# Designing a minibinder against ribosomal protein uL23

This site on large ribosomal subunit protein uL23 from Anaeromyxobacter dehalogenans mixes nonpolar side chains with basic residues and exposed backbone. A binder has to cover the greasy surface while compensating any polar group that it takes away from water.

Target sequence: MNLAVQDVVKRPLITEKAERAREASRQYAFEVHRDATKIQVKQAVEKLFNVHVLDVRTAIARGKNKRVGRNVGRRPNWKKAYVTLKEGDTIALFEGT

Starting binder, 90 residues: QIFNLRRDDPLPLRYMSRRQQRMARALIRVSREEGVLGKEYTLELVSDTNLVIRTNGINVMINLLEEDVAAVIIYDPRTGDFTIMIVELQ

The binder lays a β-sheet across target L48, F49, L93 and F94, which sit in helices, and reaches the target's K10–P12 strand and E95–T97 tail. All structures and binding changes are computed, not measured, and reflect how a model rates each variant's interface. Each mutant is built from and compared with the incumbent, the best design so far, and all mutations are in the binder.

## 1. V36L

V36 sits in a loop and makes no lasting contact with the target. With leucine there, predicted binding is essentially unchanged, and the starting design remains the incumbent. L36 is also out of contact, so its extra carbon presumably has nothing to add.

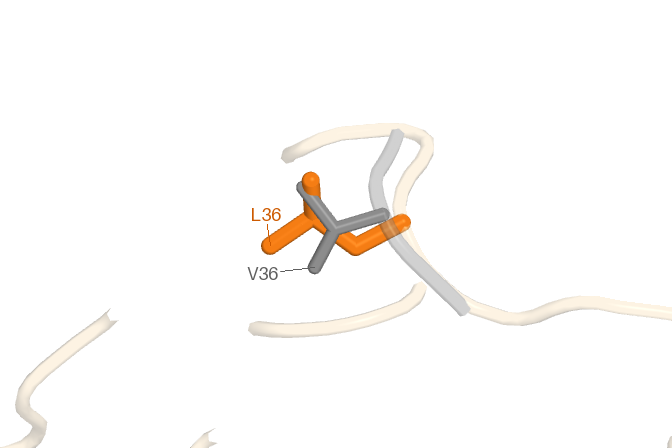
V36L, with no target residue near enough to draw; close-ups show old side chains in gray, new ones in orange and target residues in blue. Dashes in these pictures mark polar contacts in a single prediction; the text goes by what most predictions agree on, which may be fewer bonds.

## 2. L64Y and Y75R

L64, on strand 4, does not engage the target, while Y75, on strand 5, rests against target P12, I14, L93 and F94. The mutant is a poorer predicted binder and is dropped. Its placement on the target is uncertain. Putting a charge into a nonpolar patch is a likely cause, although the bulkier Y64 could also disturb the binder.

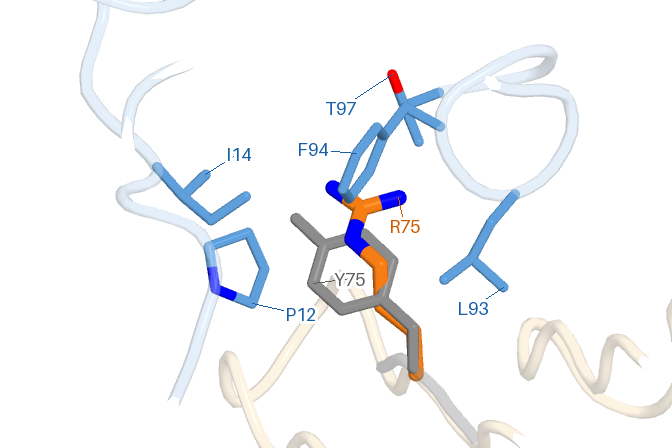
Y75R beside target P12, I14, L93 and F94.

## 3. L51I and I84P

Strand 3 residue L51 has no regular target partner, and I84, on strand 6, touches target Q6 and L48. Together the mutations make a poorer predicted binder, so neither is kept. P84 reaches only Q6, and binder F82 loses target K10. Proline lacks a backbone NH and fits β-strands badly, so it may distort strand 6 as well as uncovering target L48.

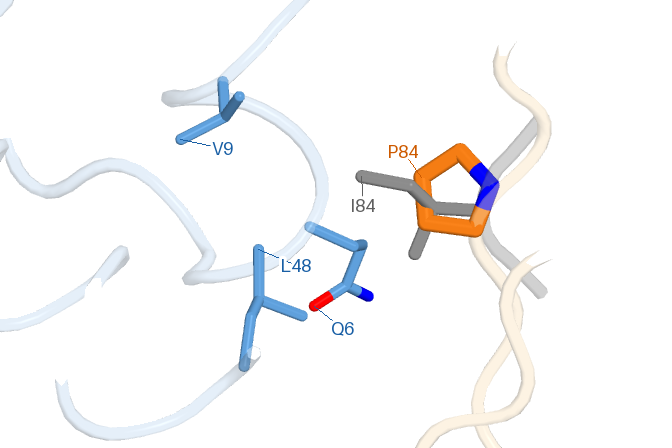
I84P with target Q6, V9 and L48.

## 4. S47Y

S47, on strand 2, only grazes target N50. The tyrosine mutant is a comparable predicted binder, and the incumbent stands. Y47 still just brushes N50, which suggests that the ring finds little surface to bury at this edge.

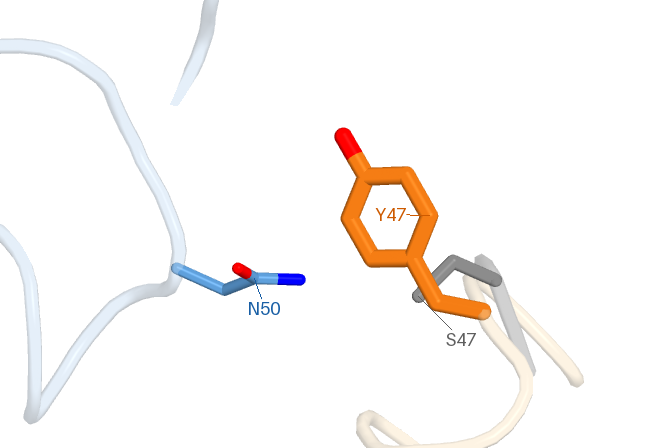
S47Y next to target N50.

## 5. N50D and F82S

Binder N50, on strand 3, holds no stable contact, whereas F82, on strand 6, lies against target K10, R11, P12 and F94. The result is a far poorer predicted binder, which is discarded. No reliable arrangement of the complex emerges. Serine probably leaves empty much of the space that the ring fills, though the new charge at binder position 50 may contribute.

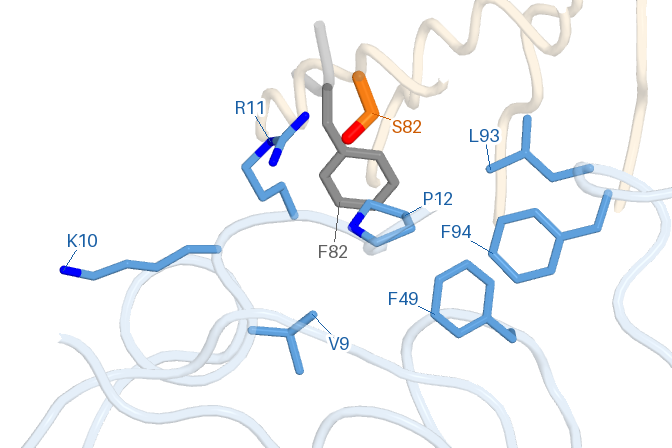
F82S among target V9–P12, F49, L93 and F94.

## 6. I84H and I86L

Both of these strand 6 isoleucines meet target Q6, and I84 also meets target L48. Replacing them gives a poorer predicted binder, and the incumbent stays. The model cannot place this mutant with confidence. Histidine may be too polar beside L48, and losing β-branched residues, which favor strands, may loosen this part of the sheet.

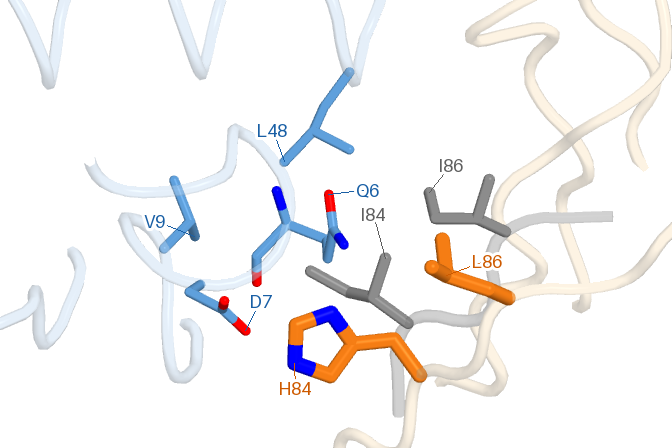
I84H and I86L with target Q6, D7, V9 and L48.

## 7. V52K and I86N

V52, on strand 3, skims target A92 and L93, and I86 leans on target Q6. This pair yields a poorer predicted binder and is not retained.

K52 lies against target A92 and hydrogen-bonds to the backbone of A92 and E95, but binder R54 loses its own bond to A92. N86 hardly reaches Q6, while binder F82 gains target L93. The lysine may merely displace an existing donor while the asparagine gives up packing, so new hydrogen bonds need not mean a net gain.

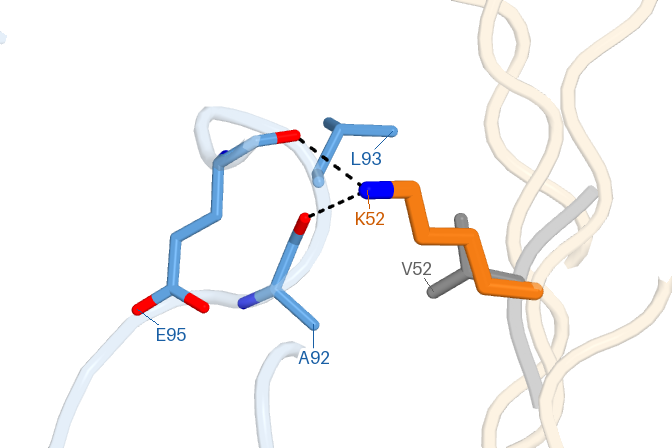
V52K near target A92, L93 and E95.

## 8. N50Q and P77R

Binder N50 has no settled partner, and loop residue P77 sits against target T97. The mutant is a better predicted binder and becomes the incumbent, carrying both mutations forward.

Q50 hydrogen-bonds to the backbone of target F49, and R77 to that of target G96. The longer side chains plausibly reach backbone groups that the old ones cannot, but either mutation could account for the gain.

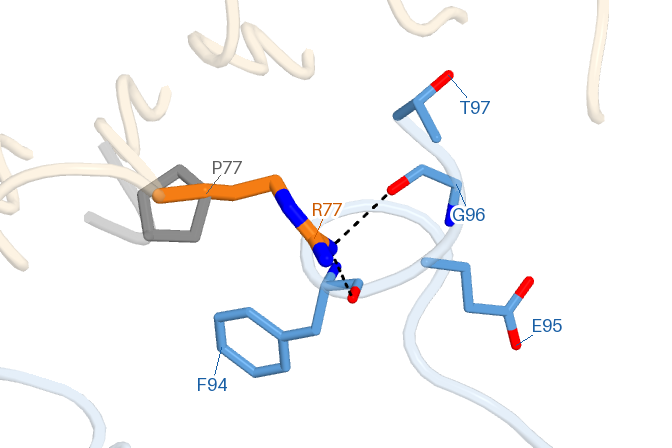
P77R alongside target F94, E95, G96 and T97.

## 9. Y75Q and R77S

Y75 covers target P12, I14, L93 and F94, and R77 bonds to the backbone of target G96. Changing both produces a far poorer predicted binder, leaving the incumbent in place. The modelled complex is too uncertain to supply contacts. Glutamine is probably a poor match for the nonpolar patch, and serine may be too short to reach G96.

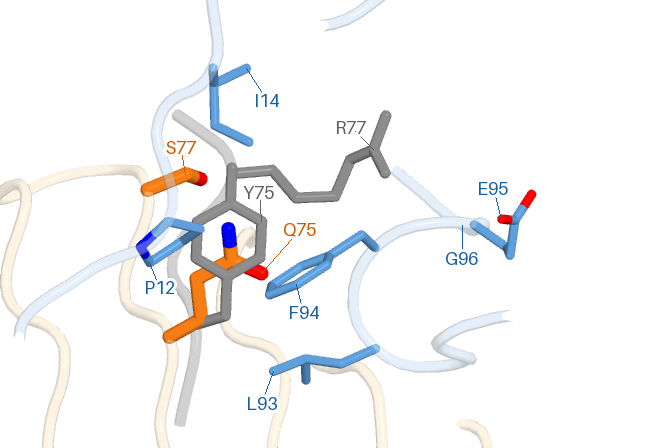
Y75Q and R77S with target P12, I14 and L93–G96.

## 10. T83K

T83 lies on strand 6 between binder F82 and I84, without a persistent target contact of its own. Lysine here makes a better predicted binder, and T83K joins the incumbent. K83 does not engage the target either, so the contacts leave this gain unexplained.

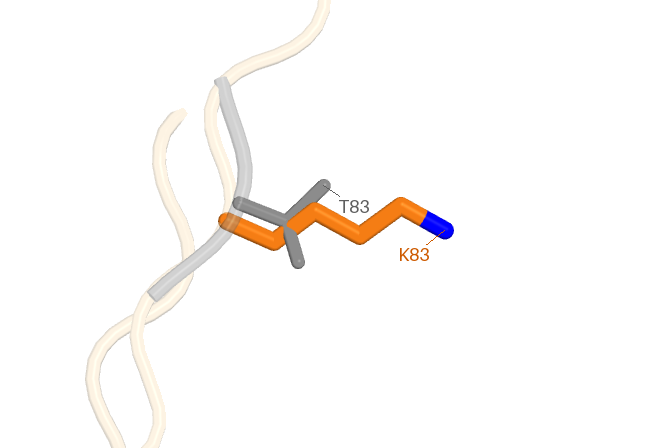
T83K, with no target residue within drawing range.

## 11. Q50T

Q50 hydrogen-bonds to the backbone of target F49. The threonine mutant is neither a better nor a poorer predicted binder, and the incumbent keeps glutamine. T50 gives up the bond and only brushes target N50. That bond therefore seems dispensable, which cautions against crediting it for the gain in mutant 8.

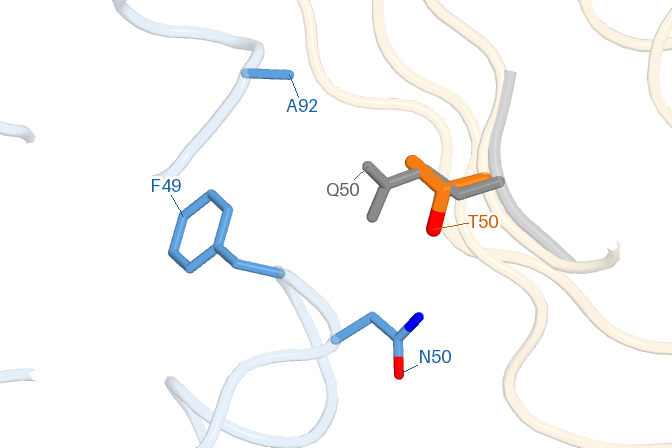
Q50T near target F49, N50 and A92.

## 12. R77A and F82M

In the incumbent, R77 now rests on target G96, and F82 touches target V9, K10, R11, P12 and F94. The double mutant is a better predicted binder and takes over as the incumbent.

A77 meets target T97, and M82 trades K10 for target F49 while keeping the ring's other partners. Target R11 gains a hydrogen bond with the backbone of binder G80 and a salt bridge with binder D81. Meanwhile, binder R54 loses touch with target T97, and binder Y75 with target I14. Flexible methionine may fit the hollow more closely, and removing R77 may ease the approach to positively charged R11. The shares of the two mutations cannot be separated.

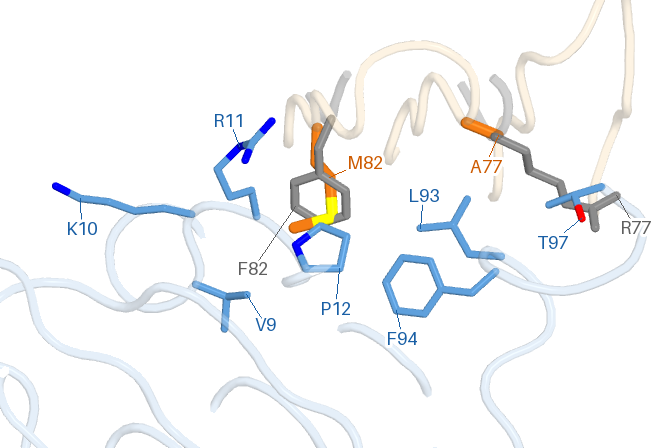
F82M and R77A with target V9–P12, L93, F94 and T97.

## 13. N59I and T79I

N59, on strand 4, touches target L93 and hydrogen-bonds to the backbone of L93 and E95. Loop residue T79 bonds through its own backbone to target R11. With isoleucine at both positions, the design is a far poorer predicted binder and is set aside.

I59 still touches L93, but its side chain cannot hydrogen-bond, and I79 is out of contact. Binder R54 loses its bonds to target A92 and E95, as does binder N63 to target K47. New packing of N63 against target L48 and F49, and of binder Y75 against target I14, does not compensate. A likely reading is that the polar contacts along the target's backbone depend on one another, although T79I may share the blame.

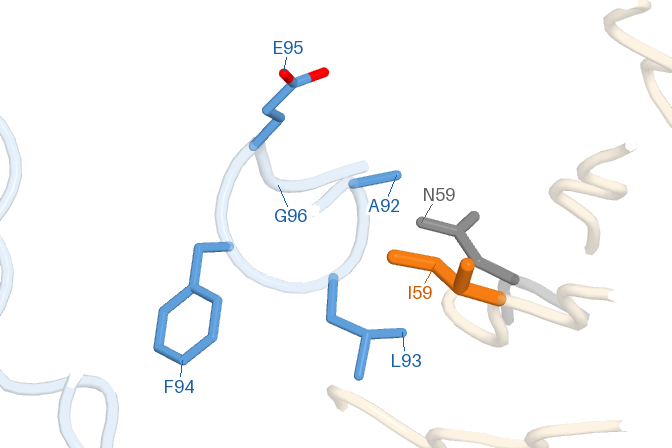
N59I beside target A92–G96.

## 14. V60I and Y75L

V60, on strand 4, makes glancing contact with target L93, and Y75 lies over target P12, L93 and F94. Predicted binding holds about level, so the incumbent is unchanged.

I60 remains marginal and L75 keeps the tyrosine's partners, though binder G80 loses its bond to target R11 and binder M82 loses target F94. Position 75 apparently can do without a ring or hydroxyl if enough nonpolar bulk remains.

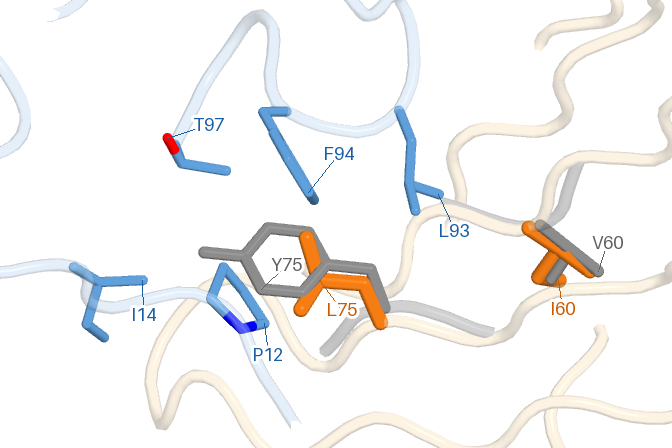
Y75L and V60I with target P12, I14, L93 and F94.

## 15. M61D and G80E

M61, on strand 4, nestles against target F49 and L93, while the backbone of G80, on strand 6, bonds to target R11. The acidic pair makes a far poorer predicted binder and is rejected.

E80 forms a salt bridge with R11 and touches target I14, but binder D81 loses its bridge to R11. D61 retains only L93, and binder Q50 and N63 lose their bonds to the target's backbone. Burying a carboxylate among nonpolar residues is probably costly, and exchanging one salt bridge for another would repay little.

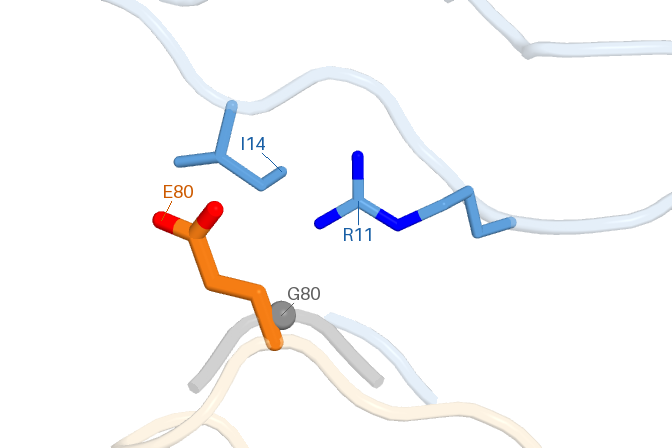
G80E with target R11 and I14.

## 16. E40T

E40, on strand 2, has no consistent contact with the target. Threonine gives a similar predicted binder and is not adopted. T40 is equally uninvolved, suggesting that this charge matters little to the interface.

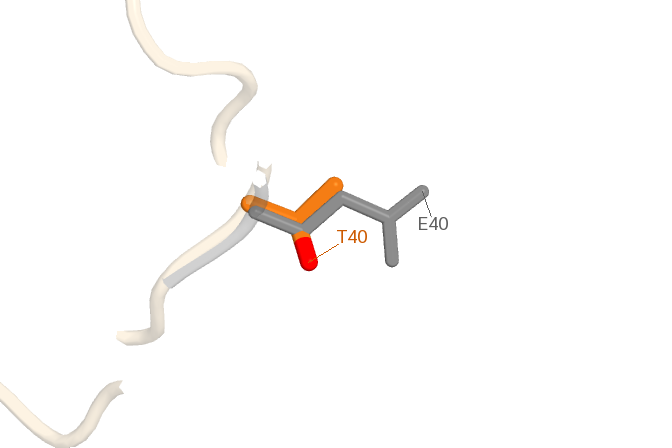
E40T, with no target residue close enough to appear.

## 17. Q50F and Y75V

Q50 bonds to the backbone of target F49, and Y75 contacts target P12, L93 and F94. This mutant is a far poorer predicted binder, and the incumbent holds. Its position on the target is unresolved. Valine may be too short to span a patch that leucine can cover, or phenylalanine may crowd the rim at binder position 50.

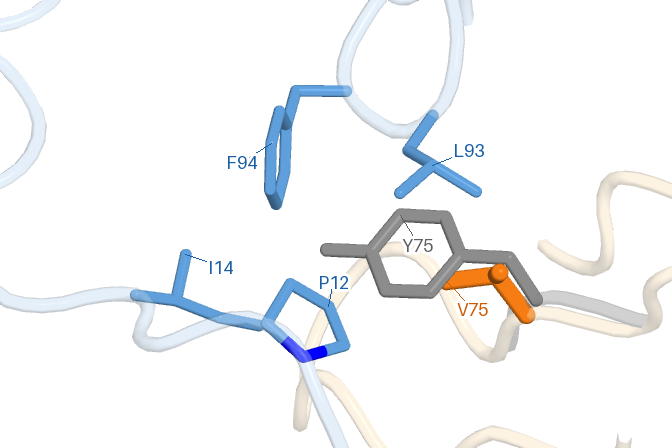
Y75V facing target P12, I14, L93 and F94.

## What this target wants from a binder

The best design is mutant 12, a far better predicted binder than the start, with a confidently modelled interface. Relative to the start, it carries N50Q, P77A, F82M and T83K.

Final sequence: QIFNLRRDDPLPLRYMSRRQQRMARALIRVSREEGVLGKEYTLELVSDTQLVIRTNGINVMINLLEEDVAAVIIYDARTGDMKIMIVELQ

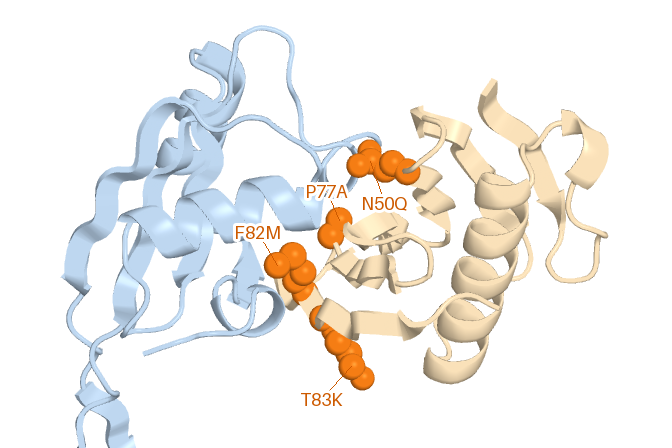
The final complex, with the target in pale blue, the binder in pale orange and side chains that differ from the start as orange spheres.

The predictions favor a nonpolar sheet face, with binder M61, I73, Y75, M82 and I84 covering target P12, L48, F49, L93 and F94. Position 75 suits a sizable hydrophobic residue such as tyrosine or leucine, and position 82 suits methionine or phenylalanine, with methionine in the best design. Binder L65 and I86 extend the packing to target K47 and Q6, respectively.

Around that core, the predictions favor hydrogen bonds to the target's backbone, from binder R54 and N59 to target A92, L93 and E95, and from binder N63 to target K47. Target R11 pairs with binder D81 and the backbone of T79 and G80. Binder position 50 accepts glutamine or threonine, 77 can be small, and lysine is favored over threonine at 83 despite making no contact. The mutations tried at binder positions 36, 40 and 47 make little difference.

Poorer predicted binders carry charge at binder position 61 or 75, glutamine or valine at 75, serine at 82, proline or histidine at 84, isoleucine at 59, or new polar groups that take over an existing partner. Each of these comes paired with another mutation, so they are best treated as likely liabilities, with their individual effects still unknown.